Designing a minibinder for Methanolobus gamma-glutamylcyclotransferase

The target is a gamma-glutamylcyclotransferase from the archaeon Methanolobus. The site is formed mostly by loops and helices, and it mixes aromatic and aliphatic side chains with several acidic ones.

Target sequence: MYVFVYGTLKKGFPSHELLENSEFICETRTQDEFAMVDLNLFPGVIKDKKISPIQGEIYDVDTNTLRQIDMYEGKWYSREEVELESGFTAQMYFLIEYPFDLKDIRIIDNGVWTEN

Starting minibinder, 75 residues: LEKEKRFVKESLEVAIKFYIELKTLEYKKKNGIPIDEIELIVVRLAFEIAVDRHLVMLILLEKAIKEYAKRNGLN

Backbone model:
Amino acid sequence: MYVFVYGTLKKGFPSHELLENSEFICETRTQDEFAMVDLNLFPGVIKDKKISPIQGEIYDVDTNTLRQIDMYEGKWYSREEVELESGFTAQMYFLIEYPFDLKDIRIIDNGVWTEN
Amino acid sequence: LEKEKRFVKESLEVAIKFYIELKTLEYKKKNGIPIDEIELIVVRLAFEIAVDRHLVMLILLEKAIKEYAKRNGLN
């Protein structure tokens, strides 16, 4: 199953080892535009506002790895299938529970998470 | 097992960092020191996420410990 990751699970980021046994497929961007928000040490992506494509990486994960990622993302994120510019479709985690208005939060306008 | 141990340590450090930030902002607010209310809201959410992620890492470590114990119990 393909999973698209854009934050702390990316290669070189703190939680990447959850994907250590998963095949890297490619780097790509989402076809649709979303809002990447800055939660300090990790990002969230919100569907409700179009700001930019989101940059990230596709991995082919097994059922056990998918369960671990679902646990890791918890109740604040929910995954759904998205189309990517690479031509793949993949599961992507969206921040679905948040106590702020998008006009009041820091938006990462280019959709690229680079903070360590 | 070493991977899971590292995950637990790192996730705890992240949770502690957010806890300190959260309590610092709450203390300032309680004492009339101006704060960024949006920052307080964001830090509170980030702390809740970090705590849950830490608890997940403990679950993964527990599974790894059980597998280790099972292997040694068969000897």

The binder meets the target with two helices. Helix 1 lies against target E17, L18, E20 and the loop from N40 to F42. Helix 2 runs from target Y98, P99 and D104, past W76, to the target helix bearing Q68, M71, Y72 and E73. Every structure and outcome here is computed, and none comes from a binding measurement. Each round makes one substitution in the working design, meaning the best variant so far, and compares the result with it.

1. What does L45F do on helix 2, where the leucine rests against target L39, Y98 and P99? Prediction: The substitution is expected to enhance affinity, and it enters the working design. Phenylalanine keeps those neighbors and also reaches target W76, L95, E97 and F100. Its broad ring probably fills this largely hydrophobic pocket more completely than leucine does.

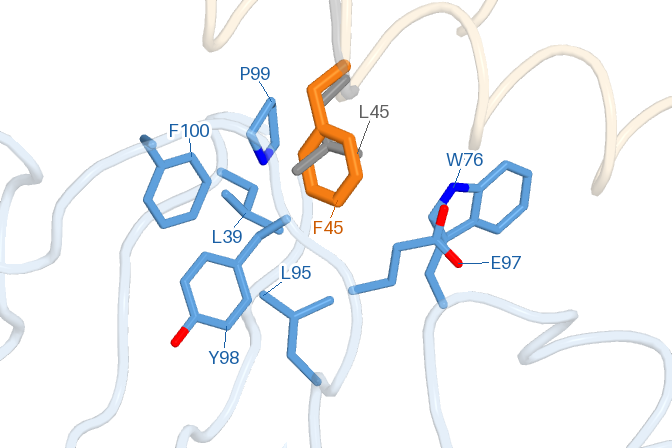
L45F is shown with the old side chain in gray, the new one in orange, and target L39, W76, L95 and E97 to F100 in blue. Dashes in these pictures mark polar contacts in a single prediction; the description keeps to bonds found in a majority of the models.

2. Next door, binder A46 only grazes target L39 and F42. How does A46Y fare? Prediction: It is strongly disfavored by the calculation, so alanine stays. The variant has no reliable modelled pose from which to read contacts. A likely explanation is that the helix lies too close to the target loop here to admit a tyrosine ring.

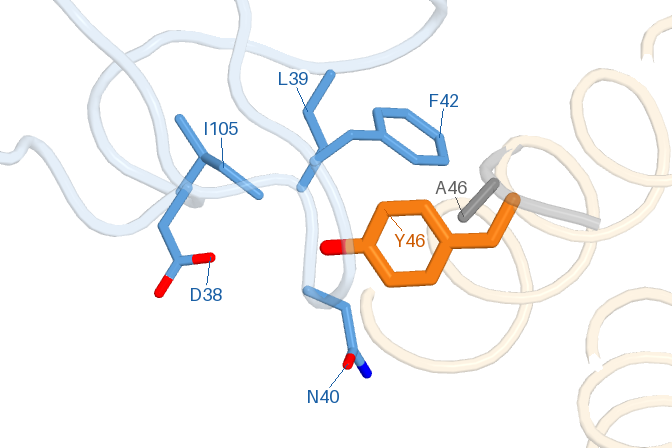
A46Y is shown beside target D38, L39, N40, F42 and I105.

3. What follows from E48F, at a helix 2 glutamate that just brushes target W76? Prediction: This variant is less likely to bind, by the model, and is set aside. The phenylalanine also makes only glancing contact with target W76. It may be giving up a well-solvated charge without gaining any useful aromatic packing in return.

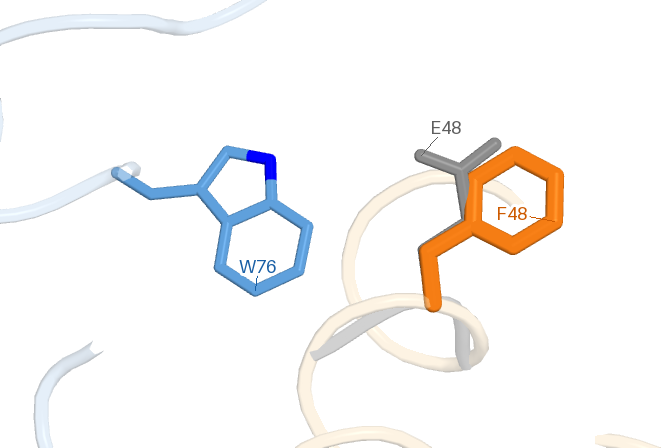
E48F is shown next to target W76.

4. Binder R53, on helix 2, lies against target F42 and Y72, hydrogen-bonds to the Y72 backbone and forms a salt bridge with target E73. What happens with R53M? Prediction: A large reduction in affinity is expected, and arginine is kept. The binder can no longer be placed with confidence. Methionine resembles the arginine stem but lacks its charged, hydrogen-donating tip, which suggests that the polar interactions matter.

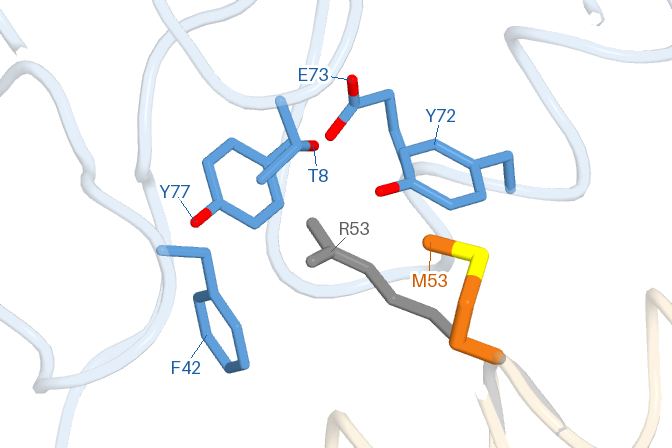
R53M is laid onto the earlier design's pose, with target T8, F42, Y72, E73 and Y77.

5. How does the design respond to D52G, which removes a helix 2 side chain lying against target W76? Prediction: Expected affinity is about the same, and the working design keeps aspartate. Glycine leaves only a trace of the contact with target W76, so the aspartate's packing appears to contribute little.

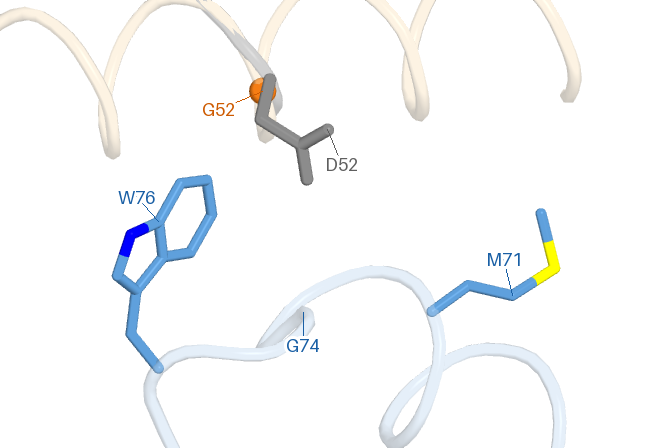
D52G is shown with target M71, G74 and W76.

6. On helix 1, binder E21 makes faint contact with target N40. What is the effect of E21S? Prediction: The calculation favors it, and it joins L45F in the working design. Serine has no lasting contact with the target, but binder A46 now settles against target F42. Removing a long, charged side chain may let the binder sit closer to this loop, though the contacts do not establish the cause.

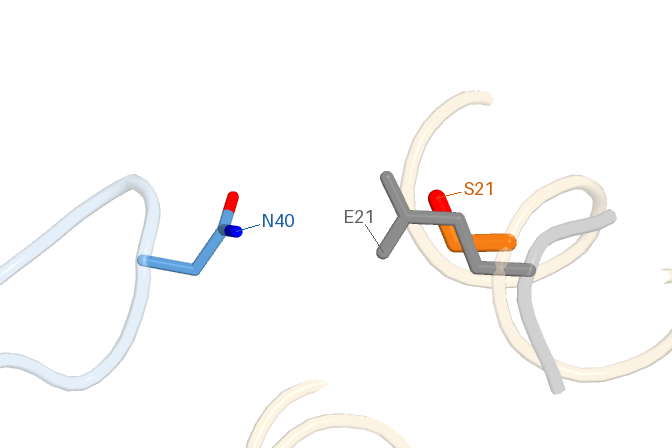
E21S is shown near target N40.

7. What does R53L do, given that the arginine touches target Y72, hydrogen-bonds to its backbone and pairs with target E73? Prediction: By the model, binding becomes far less likely, and arginine remains. No dependable pose emerges. Like methionine, leucine can supply neither the hydrogen bond nor the positive charge, which may leave target E73 without a partner.

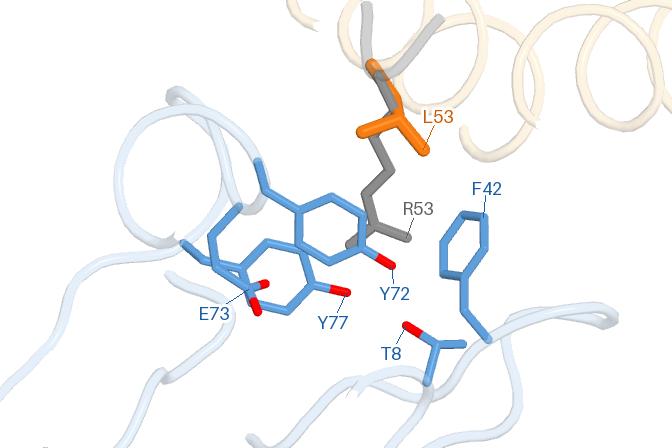
R53L is shown among target T8, F42, Y72, E73 and Y77.

8. How does E48I compare with the glutamate, which sits at the fringe of target W76? Prediction: It is expected to reduce affinity sharply and is not carried forward. The modelled complex is too uncertain for contacts to explain the size of the loss. As with phenylalanine, a hydrophobic group replaces a charge at the rim of the interface, and isoleucine's branching near the backbone may suit this part of the helix poorly.

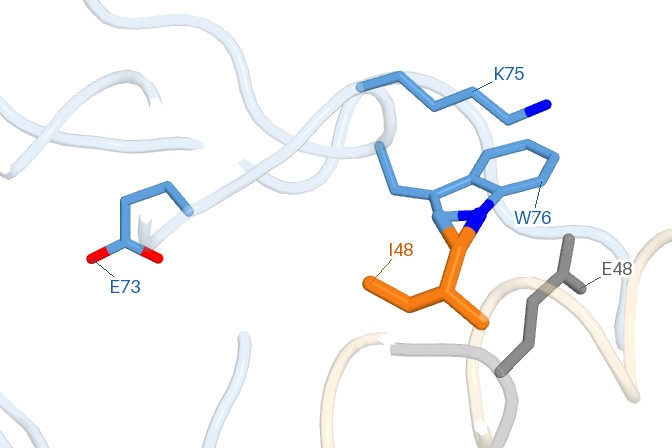
E48I is shown with target E73, K75 and W76.

9. Farther along helix 2, binder V56 leans on target M71. What comes of V56M? Prediction: The calculation has no clear preference, so valine stays. Methionine meets the same target residue, and binder L60 gains a contact with it too. Valine seems already to provide what hydrophobic contact is useful here.

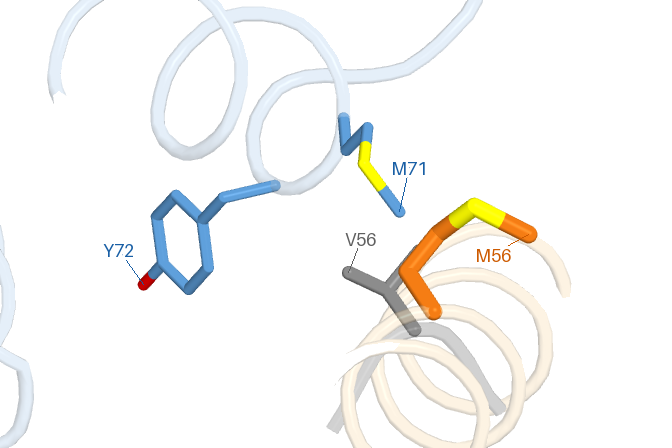
V56M is shown beside target M71 and Y72.

10. What does F7L do on helix 1, where the ring lies against target E17 and L18? Prediction: The variant is more likely to bind, by the model, and the working design now carries F7L+E21S+L45F. Leucine keeps both contacts and adds target S15, while binder M57 reaches target L18. The smaller side chain may fit this surface more closely and so let both binder helices engage it.

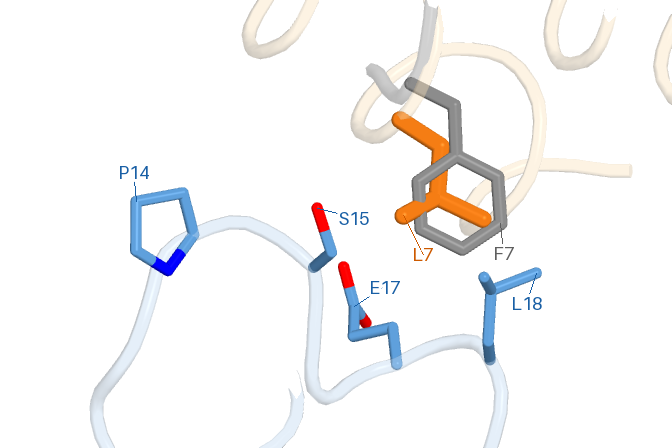
F7L is shown with target P14, S15, E17 and L18.

11. Binder F18, on helix 1, covers target N40, L41 and F42. How does F18L fare? Prediction: Affinity is expected to stay about level, and phenylalanine is retained. Leucine touches target N40 and L41 but not F42, while binder V42 picks up target I105. An aromatic ring appears unnecessary at this position.

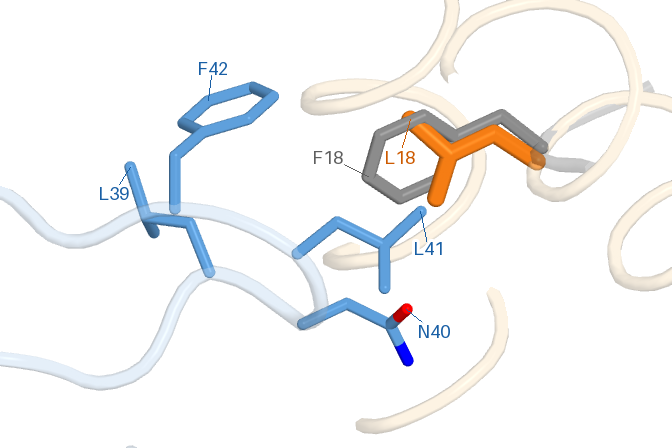
F18L is shown against target L39, N40, L41 and F42.

12. What happens with F45I, where the ring sits among target L39, W76, L95 and E97 to F100? Prediction: It is disfavored by the calculation, and phenylalanine stays. Isoleucine reaches only target W76, Y98 and P99. Binder D52 trades its packing against target W76 for a hydrogen bond, and binder R53 loses its hydrogen bond to the target Y72 backbone. Together with round 1, this suggests that the smaller aliphatic side chains underfill the pocket.

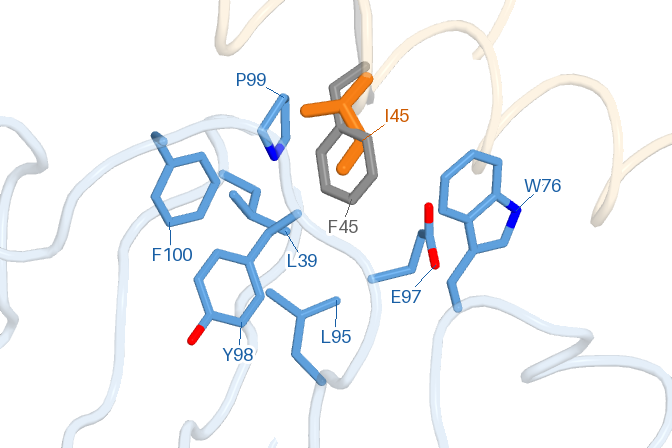
F45I is shown among target L39, W76, L95 and E97 to F100.

13. What is the result of R53I, replacing the arginine that engages target Y72, its backbone and target E73? Prediction: The calculation strongly disfavors it, and the working design is unchanged. Isoleucine still touches target Y72, but the hydrogen bond and salt bridge are gone. On helix 1, binder L7 loses target S15 and binder V14 loses target L41. The three hydrophobic replacements together imply that packing cannot stand in for arginine's polar interactions.

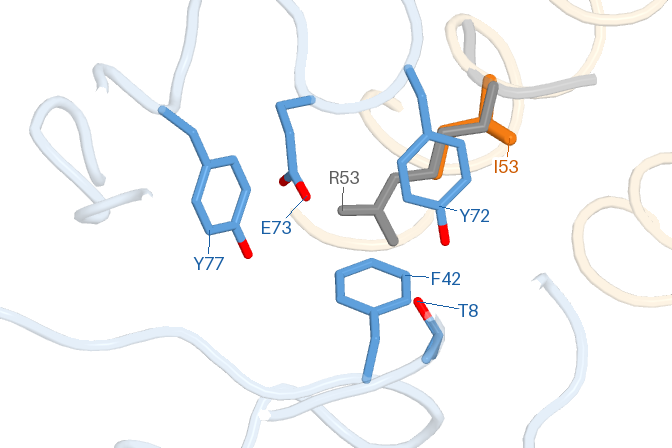
R53I is shown with target T8, F42, Y72, E73 and Y77.

14. How does F18N fare, putting a polar amide where the ring meets target N40, L41 and F42? Prediction: The variant is about as likely to bind, by the model, and is not adopted. Asparagine hydrogen-bonds to target N40 in place of the ring's packing, and binder V42 again touches target I105. These contacts may offset the loss, or the ring may simply contribute little.

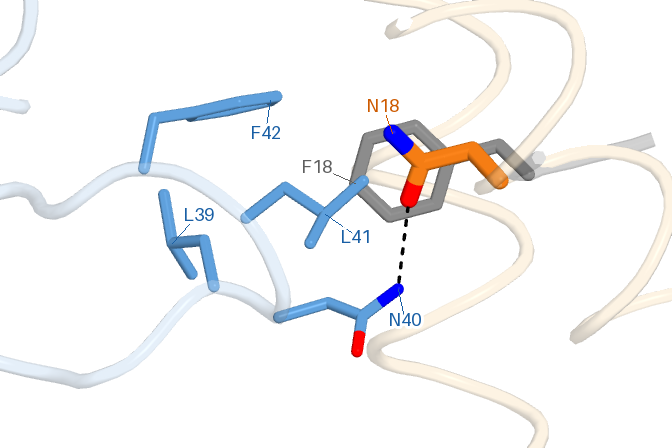
F18N is shown beside target L39, N40, L41 and F42.

15. What does V56F do, at the valine resting on target M71? Prediction: It is neither favored nor disfavored by the calculation, so valine remains. The ring spreads across target Q68, M71 and Y72, and binder V42 gains target I105, but binder I59 loses target M71. As with methionine, extra bulk seems to be accommodated without a net benefit.

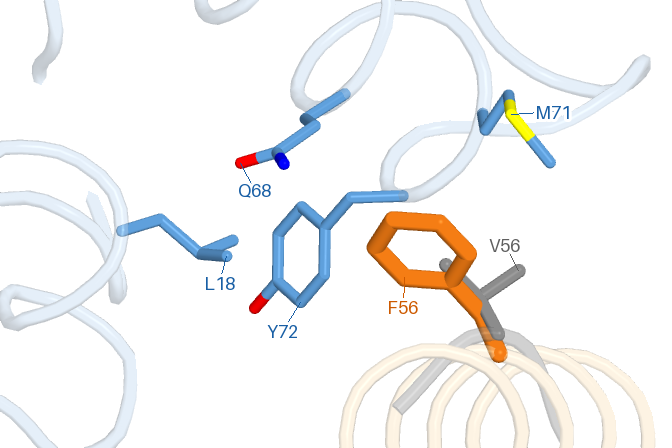
V56F is shown with target L18, Q68, M71 and Y72.

16. What follows from F18S, which puts a small hydroxyl side chain in place of the ring over target N40, L41 and F42? Prediction: Little change in affinity is expected, and phenylalanine stays. Serine only skims target L41. Binder E10 gains target P14 and binder V42 gains target I105, while binder E48 loses its packing against target W76. Since leucine, asparagine and serine all fare alike, binder position 18 probably carries little of the interface.

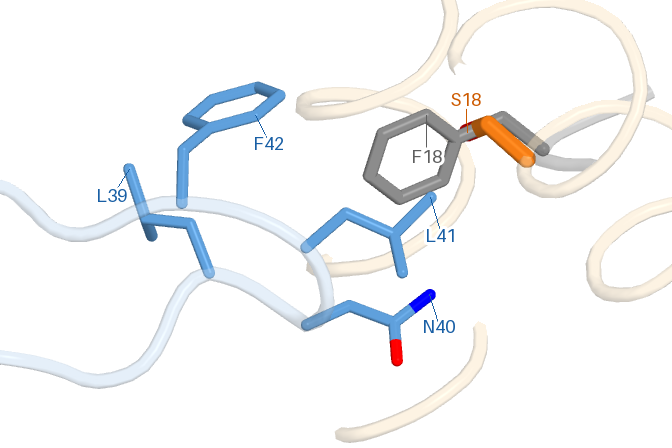
F18S is shown near target L39, N40, L41 and F42.

The best design of the series carries F7L+E21S+L45F. By the model it is far more likely to bind than the starting design, and its interface is predicted with confidence.

Final sequence: LEKEKRLVKESLEVAIKFYISLKTLEYKKKNGIPIDEIELIVVRFAFEIAVDRHLVMLILLEKAIKEYAKRNGLN

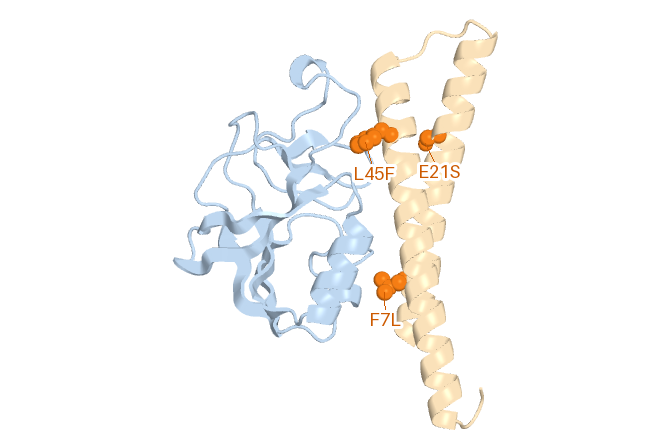
The whole final complex is shown with the target in pale blue, the binder in pale orange and the side chains that differ from the start as orange spheres.

The predictions favor a binder with two anchors on helix 2. At position 45 they prefer phenylalanine to leucine or isoleucine, apparently to fill the pocket formed by target L39, W76, L95 and E97 to F100. At position 53 they prefer arginine, which pairs with target E73 and hydrogen-bonds to the target Y72 backbone. On helix 1, they favor leucine over phenylalanine at position 7, against target S15, E17 and L18, and a small, neutral serine over glutamate at position 21.

Binder positions 18, 52 and 56 tolerate the substitutions tried, with no predicted gain from adding or removing bulk. The changes to avoid, according to the calculation, are a bulky ring in place of binder A46, a hydrophobic side chain in place of binder E48, and a nonpolar replacement for binder R53.